Mutating a minibinder against a TlpA family protein disulfide reductase

The target was a TlpA family protein disulfide reductase from a Rikenellaceae bacterium.

Target sequence: MKHRLIHMLVCTLTAMSLAGCIESQDPTYEQTTRVHVGDLAPAFVVETLDDQTISLDDLRGRVVLLTFFSSACPDCHAQFEHIKSRITAFDSSKFRFLPIARNEKRATVEQFRLENGYTFDMGFDPEGEIYALYATRYVPRNYLIDSDGRAISISAEPTPAQLDALLSTITEITK

Starting minibinder: QLEEMRRAATAPPSILARLSPSSRPMFERQWRNIQLRKMRRKARRTGGRGGVTLAQVEQLAQEMEQQ

Here is the predicted structure of the unmutated complex.
Amino acid sequence: MKHRLIHMLVCTLTAMSLAGCIESQDPTYEQTTRVHVGDLAPAFVVETLDDQTISLDDLRGRVVLLTFFSSACPDCHAQFEHIKSRITAFDSSKFRFLPIARNEKRATVEQFRLENGYTFDMGFDPEGEIYALYATRYVPRNYLIDSDGRAISISAEPTPAQLDALLSTITEITK
Amino acid sequence: QLEEMRRAATAPPSILARLSPSSRPMFERQWRNIQLRKMRRKARRTGGRGGVTLAQVEQLAQEMEQQ
Repeated sequence: MKHRLIHMLVCTLTAMSLAGCIESQDPTYEQTTRVHVGDLAPAFVVETLDDQTISLDDLRGRVVLLTFFSSACPDCHAQFEHIKSRITAFDSSKFRFLPIARNEKRATVEQFRLENGYTFDMGFDPEGEIYALYATRYVPRNYLIDSDGRAISISAEPTPAQLDALLSTITEITK
Repeated sequence: QLEEMRRAATAPPSILARLSPSSRPMFERQWRNIQLRKMRRKARRTGGRGGVTLAQVEQLAQEMEQQ
């Protein structure tokens, strides 16, 4: 009886604290993705810094790493720094890296690429319309899309070990 | 000239045919907006000489918004 009363009192105080925390806490990465493993990746067309117009549908036959980022995002910068030398080494007939800056104009994304010395092409999504097909919140987000256009791996803010595992997966499926 | 611009700003039928019907309107808008941005940059860079003027691009943009 006393232990149950104490547990009920603690649960009540904890419930009040949790209710406050729940109301103030940010949604999880899983709650904010619109695309899940097994889904056909939503179609879009994007303009890039290298003056390409790329339809995702036209990339069928290649594995695509679709990465949403922002130029002001430290975690995005850290991800690019980790992958930059390896991501450019894949066979372009079998693989496409497609980073897309959400809610940023061409000039901002151009400056970001120049300042960091990146050599890969980048898309820009100035109204966030492409990003909104995939997620509601947070960058960086990675969608690994197979040659049939289906999402096969999804991550947000991956650790260096998770990035290495992603690169290994790309190696295995592009052999 | 204006007809060539309209053709370039129209999403390719071969791509549209591979998309679900629900995806087509957004894809068409994305394609059009990309091509209009490219045409605006060219018009500004050339001052309208030797081709596409900014007034022509804005006329096309207005016409295509009604679609």

All structures and binding outcomes here were computed, and none was measured in the laboratory.

Round 1. The starting design served as the template, meaning the best design so far. Glutamine was put in place of Arg18, which sat in the binder's second helix and formed salt bridges with the target's Asp57 and Asp58. Against the template, predicted binding was far weaker. The variant could not be placed reliably on the target, probably because a neutral amide cannot supply the charge that pairs with these aspartates. Arg18 stayed.

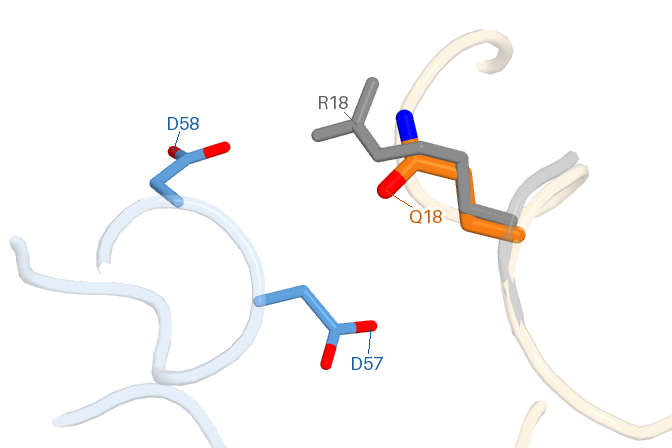
Glutamine in place of Arg18 near the target's Asp57 and Asp58, with the old side chain gray, the new one orange and target residues blue. Only one of the repeated predictions is pictured each time, with dashes for its possible hydrogen bonds; some don't hold up in repeat predictions, and the text doesn't count them.

Round 2. Glutamate replaced the binder's Ser14, a second-helix residue with no consistent target contact. Owing to this mutation, the modelled complex strengthened. Glu14 made no lasting contact either, so the interface did not explain the gain. The variant became the template.

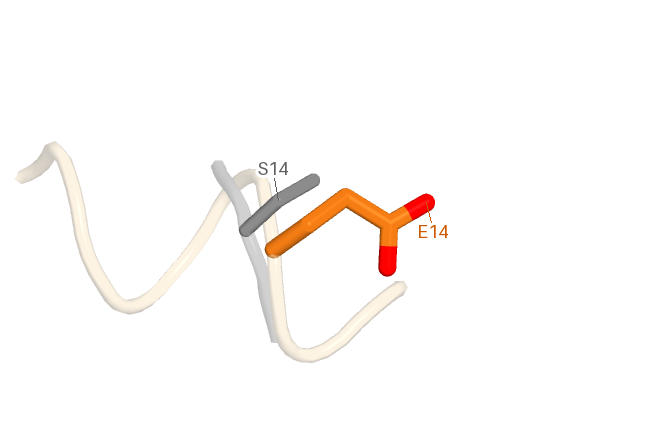
Glutamate in place of Ser14, with no target residue close enough to draw.

Round 3. Serine replaced Met26, which lay in the binder's third helix against the target's Leu133. The prediction was improved binding. Ser26 only grazed Leu133, but the binder's Gln30 now reached the target's Ile130, while Asn33 touched the target's Glu127 and Arg37 formed a salt bridge with it. The binder's Trp31 lost contact with the target's Thr53. Removing bulk may have let the helix settle more favorably, and Ser26 was carried forward.

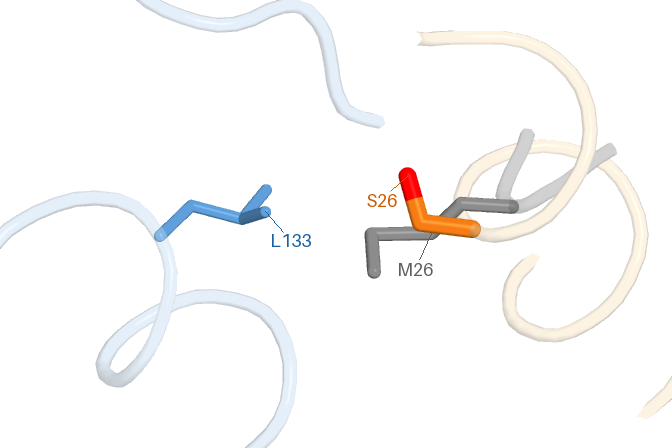
Serine in place of Met26, beside the target's Leu133.

Round 4. Arginine replaced the binder's Glu28, in the third helix and without a regular partner on the target. The variant was predicted to keep about the template's affinity. Arg28 also found no partner, which probably explains why reversing the charge mattered little. The binder's Arg18, which in this template bridged only to the target's Asp58, regained Asp57. The mutation was not kept.

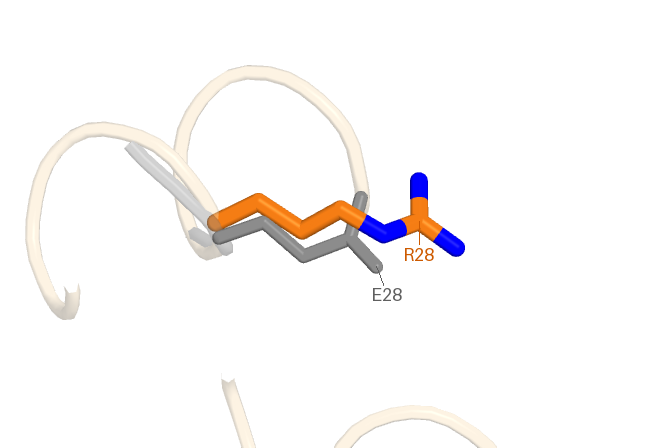
Arginine in place of Glu28, with no target residue within drawing range.

Round 5. Glutamate was tried in place of the binder's Arg18, removing the side chain paired with the target's Asp58. Compared with the template, its modelled binding was judged far worse, and no dependable bound arrangement emerged. A carboxylate would be expected to repel the target's aspartates. Since neutral glutamine had also fared badly, the position appeared to need positive charge, and Arg18 was retained.

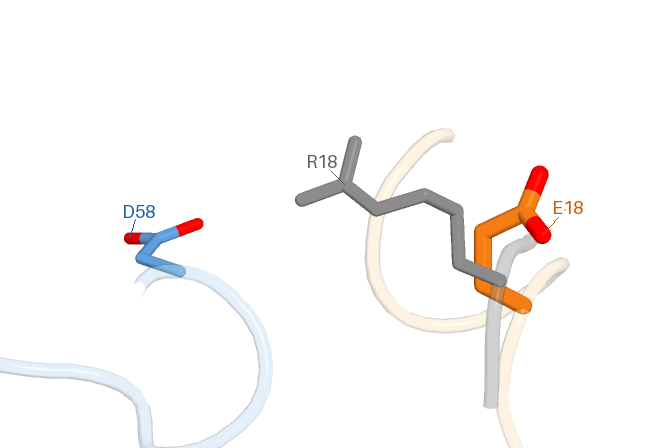
Glutamate in place of Arg18, near the target's Asp58.

Round 6. Arginine replaced the binder's Ile34, which rested from the third helix on the target's strand residues Val45, Val46 and Glu47. Relative to the template, predicted binding was much weaker, and the variant's position on the target became uncertain. Although Glu47 offered an opposite charge, the site probably suited a compact hydrophobic side chain better than a long, charged one. The template was unchanged.

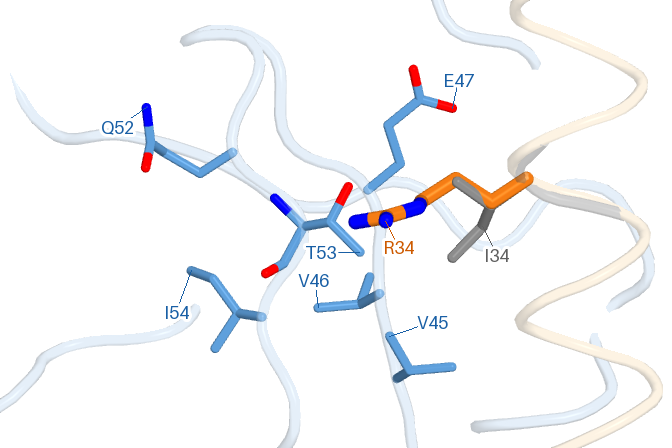
Arginine in place of Ile34, overlaid on the template's pose, with the target's Val45, Val46, Glu47, Gln52, Thr53 and Ile54.

Round 7. Methionine replaced the binder's Gln30, a third-helix residue that touched the target's Phe44 and Ile130 and hydrogen-bonded to the backbone of Val45. With this mutation, the modelled complex held about as well as before. Met30 lost the hydrogen bond and lay against the target's Phe44, Glu129 and Leu133. Elsewhere, the binder's Leu19 met the target's Ala43 and Arg18 bridged to Asp57, while Asn33 left Glu127. The new contacts may have offset those lost. Gln30 remained.

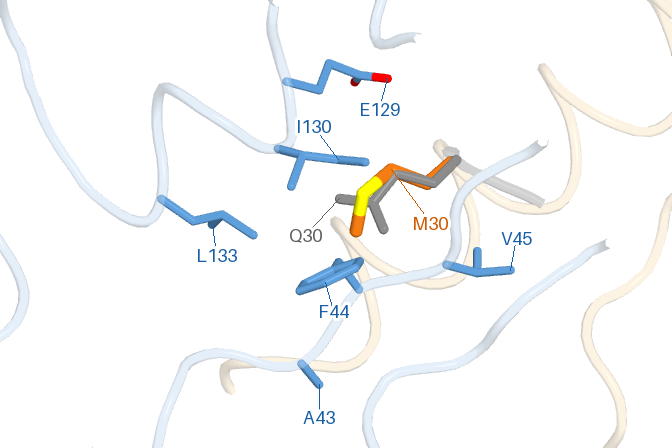
Methionine in place of Gln30, among the target's Ala43, Phe44, Val45, Glu129, Ile130 and Leu133.

Round 8. The binder's third helix received tyrosine in place of Ser23 and lysine in place of Arg41. Ser23 had brushed the target's Ala43, and Arg41 had formed a salt bridge with the target's Glu47 while lying near its like-charged Arg106. The calculation indicated impaired binding. Tyr23 lay against the target's Pro42 and Ala43, while Lys41 lost the bridge but remained near Arg106. Among other shifts, the binder's Arg18 lost its bridge to the target's Asp58. Keeping a repulsion while losing attractions was a plausible cause, though neither mutation was tested alone. Both were dropped.

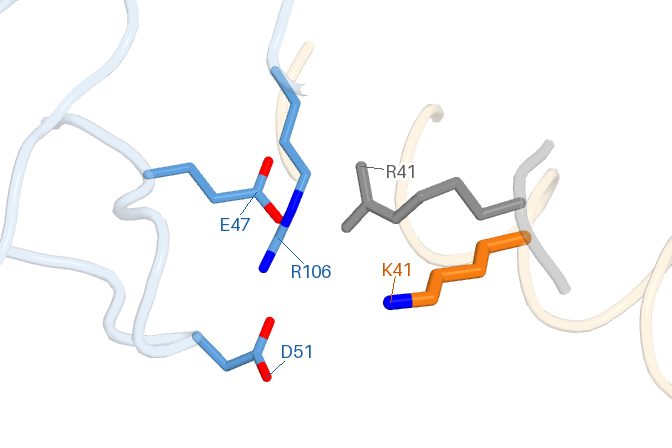
Lysine in place of Arg41, with the target's Glu47, Asp51 and Arg106.

Round 9. Isoleucine in place of the binder's Arg37 was combined with lysine in place of Arg41. Both third-helix arginines had paired with the target's Glu47, and Arg37 had also bridged to Glu127 and touched Pro126 in a target loop. The variant was predicted to lose much of its affinity, and it could not be positioned with confidence. Isoleucine cannot form salt bridges, so the acidic patch may have been left without partners, but the share of each mutation was unknown. Neither was kept.

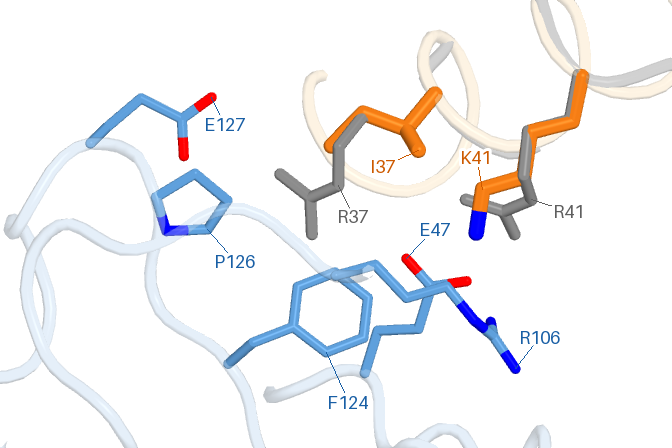
Isoleucine and lysine in place of Arg37 and Arg41, overlaid on the template's pose, with the target's Glu47, Arg106, Phe124, Pro126 and Glu127.

Round 10. Lysine replaced the binder's Ile15, a second-helix residue with no stable contact, and aspartate replaced Ser23, which lightly touched the target's Ala43. Set against the template, the variant's computed binding was judged better. Lys15 formed a salt bridge with the target's Asp58, Asp23 sat more fully against Ala43, and the binder's Ile34 reached the target's Thr53. Added positive charge beside the aspartates was a likely contributor, although the mutations were not separated. Both entered the template.

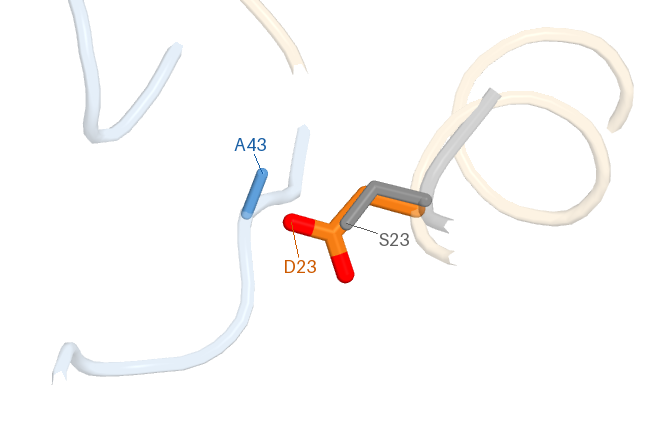
Aspartate in place of Ser23, beside the target's Ala43.

Round 11. Isoleucine replaced Leu19, in the loop after the binder's second helix, and tyrosine replaced Ser26. The old residues had made only glancing contact with the target's Ala43 and Leu133, respectively. Versus the template, predicted binding was far weaker. Yet Ile19 lay against the target's Ala43 and Asp57, Tyr26 rested on Leu133, and the binder's Asp23 gained a hydrogen bond to the Ala43 backbone. These contacts did not explain the loss. Bulk at position 26 may have been unfavorable, as round 3 suggested, but Ile19 could also have been responsible. Both were discarded.

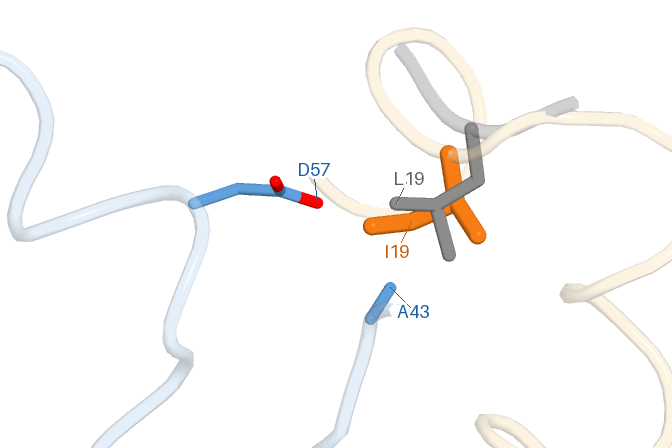
Isoleucine in place of Leu19, with the target's Ala43 and Asp57.

Round 12. Arginine replaced the binder's Phe27, and isoleucine replaced Arg37. From the third helix, Phe27 had covered the target's Phe44, Val45 and Ser55, while Arg37 had engaged Glu47, Pro126 and Glu127. Owing to the pair, the modelled complex weakened sharply, leaving no trustworthy binding geometry. A charge now faced a largely nonpolar patch and a hydrocarbon faced an acidic one, and either mismatch might have sufficed. The template stood.

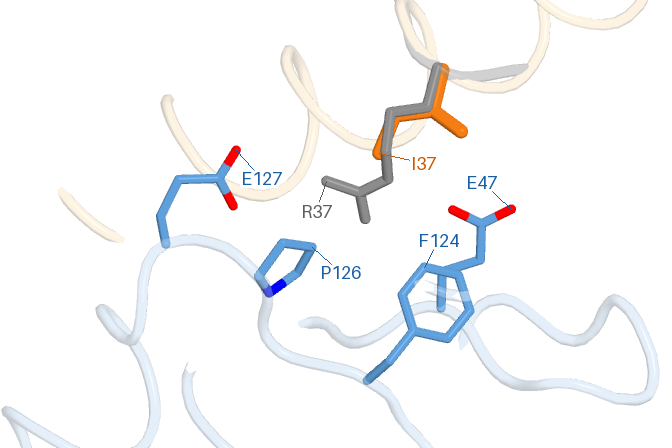
Isoleucine in place of Arg37, overlaid on the template's pose, with the target's Glu47, Phe124, Pro126 and Glu127.

Round 13. Glutamate replaced the binder's Lys42, a third-helix residue with no persistent target contact. The prediction was essentially unaltered binding. Glu42 likewise stayed clear of the target, presumably leaving its charge little to act on, and the only addition was contact between the binder's Arg18 and the target's Asp57. Lys42 was retained.

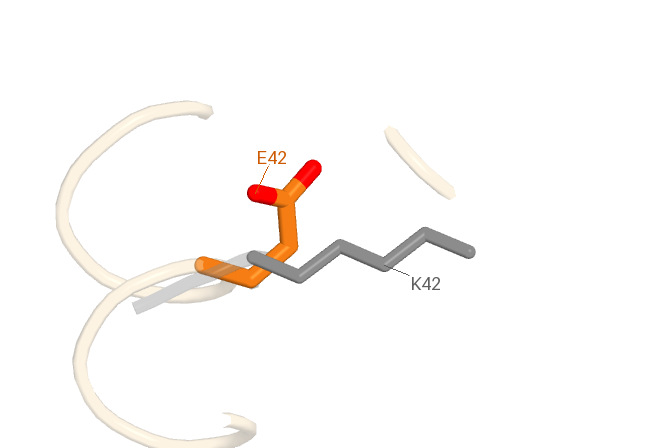
Glutamate in place of Lys42, with no target residue near enough to show.

Round 14. Histidine replaced the binder's Gln30, and valine replaced Ile34. Gln30 had touched the target's Phe44 and Ile130 and bonded to the Val45 backbone, while Ile34 had spanned Val45, Val46, Glu47 and Thr53. The variant was expected to lose a great deal of affinity. His30 touched the target's Phe44, Glu129, Ile130 and Leu133 without the hydrogen bond, and Val34 kept only Val45 and Glu47. New hydrogen bonds from the binder's Lys15 and Asn33 to the target's Ser55 and Glu129 did not compensate. Because Met30 had shed the backbone bond at no net cost, the shorter valine or a poorly fitting histidine ring seemed likelier causes. Neither mutation was adopted.

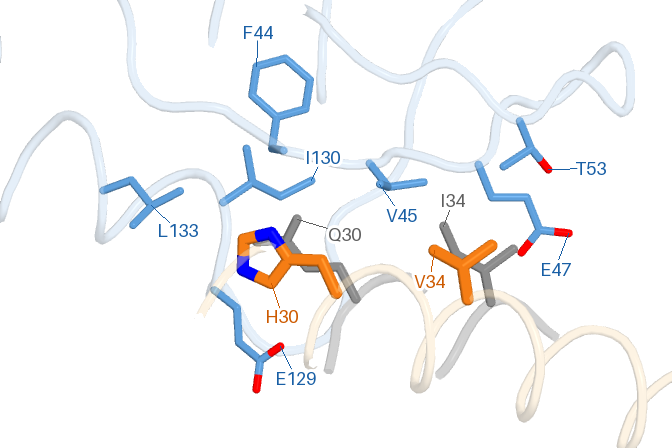
Histidine and valine in place of Gln30 and Ile34, with the target's Phe44, Val45, Glu47, Thr53, Glu129, Ile130 and Leu133.

Round 15. Glutamate replaced the binder's Arg29, the third-helix partner of the target's Glu129, and serine replaced Arg37, the partner of Glu47 and Glu127. In comparison with the template, modelled binding was judged far worse, and the variant had no reliable placement. Glu29 would be expected to repel Glu129, and serine lacked both the reach and the charge of Arg37, though their effects could not be told apart. Both arginines stayed.

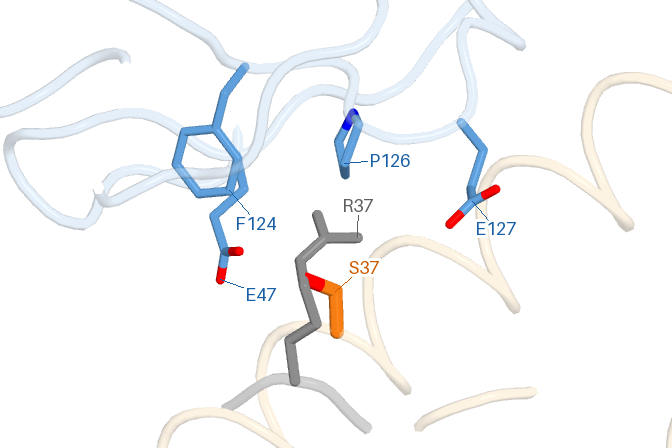
Serine in place of Arg37, with the target's Glu47, Phe124, Pro126 and Glu127.

Round 16. In the binder's third helix, glycine replaced Ser26, which skimmed the target's Leu133, and tyrosine replaced Trp31, which leaned on the target's Val45. Against the template, predicted binding was about equivalent. Gly26 made no consistent contact, and Tyr31 only just reached Val45. Unless the mutations offset each other, neither original contact contributed much. The pair was not carried forward.

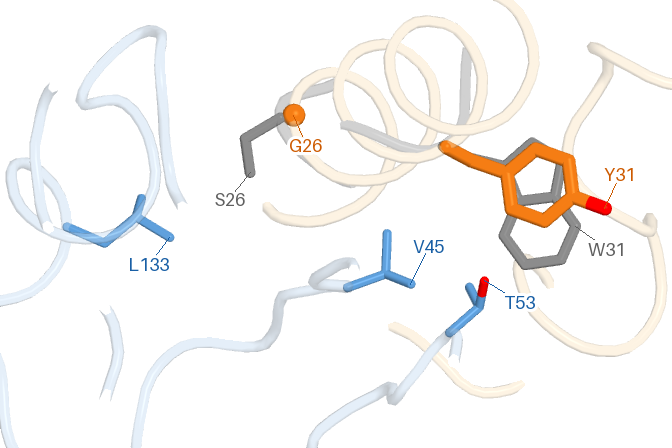
Tyrosine and glycine in place of Trp31 and Ser26, with the target's Val45, Thr53 and Leu133.

Round 17. Methionine replaced the binder's Phe27, whose ring lay on the target's Phe44, Val45 and Ser55. With this mutation, the computed complex weakened greatly. Met27 touched Ala43, Phe44 and Val45 but not Ser55. The binder's Arg18 also lost its bridge to the target's Asp58, and Asp23 left Ala43. Hydrophobicity alone appeared insufficient, and the broad, rigid ring may have held the neighboring contacts in position. Phe27 was kept.

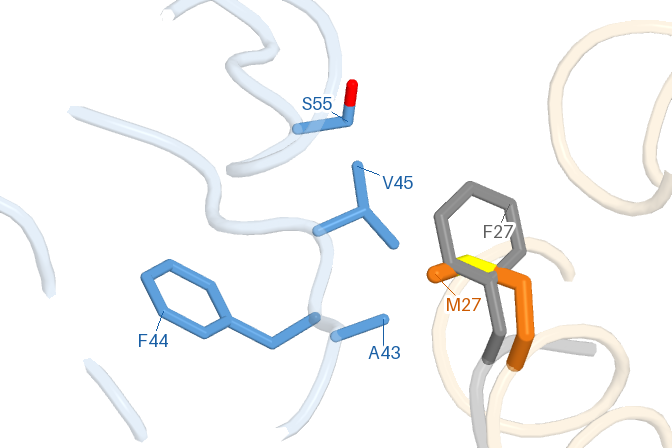
Methionine in place of Phe27, with the target's Ala43, Phe44, Val45 and Ser55.

Round 18. Methionine replaced Gln1, which lay at the binder's N-terminus without any regular target contact. The calculation gave essentially unchanged binding. Met1 was similarly uninvolved, as might be expected for a terminus outside the interface, and the template was left as it was.

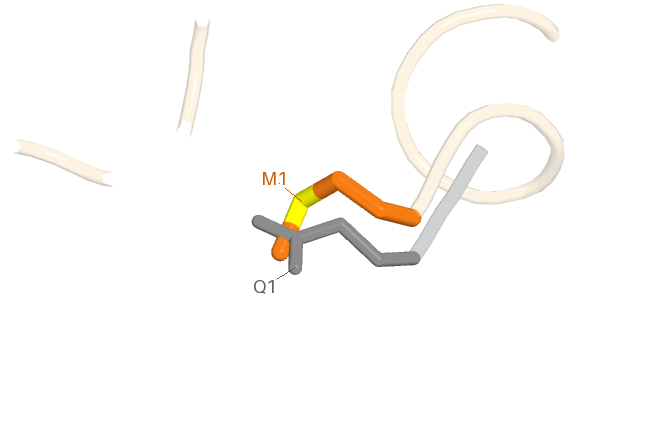
Methionine in place of Gln1, with no target residue close enough to draw.

The best design overall was the template from round 10, carrying Glu14, Lys15, Asp23 and Ser26. It was predicted to bind far better than the starting design, with a confidently modelled interface.

Final minibinder: QLEEMRRAATAPPEKLARLSPSDRPSFERQWRNIQLRKMRRKARRTGGRGGVTLAQVEQLAQEMEQQ

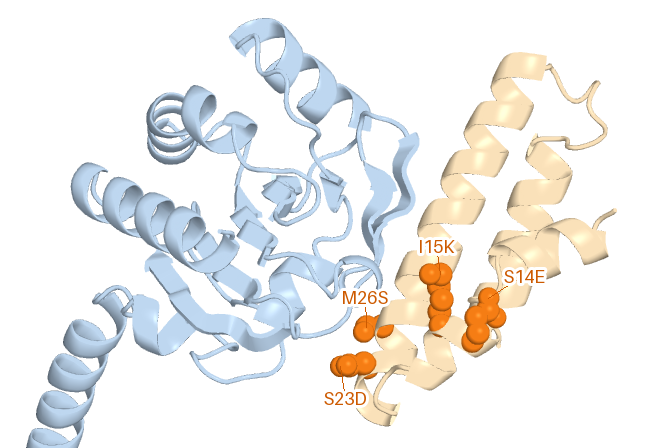
The whole final complex, with the target pale blue, the binder pale orange and the side chains that differ from the start as orange spheres.

For this target, the predictions favored a hydrophobic center flanked by positive charge. At the center, they favored the binder's aromatic Phe27 over the target's Phe44 and Val45, and a full-sized isoleucine at position 34 along the strand from Val45 to Glu47. Between them, position 30 accepted either a hydrogen-bonding glutamine or a flexible methionine.

On one flank, the target's Asp57 and Asp58 called for the binder's Arg18, joined in the best design by Lys15. On the other, the predictions favored keeping Arg29, Arg37 and Arg41 opposite the target's Glu129, Glu127 and Glu47, although these arginines were only changed alongside other residues. The binder's Lys38 also touched the target's Glu47 and hydrogen-bonded to Thr53, but was never varied.

A small side chain was preferred at binder position 26, and Glu14 helped for reasons the contacts did not reveal. Positions 1, 28 and 42 tolerated the changes tried. The predictions argued against removing or reversing positive charge opposite the target's acidic residues, putting charge into the hydrophobic center, or giving up the ring of Phe27, and added contacts alone did not ensure better modelled binding.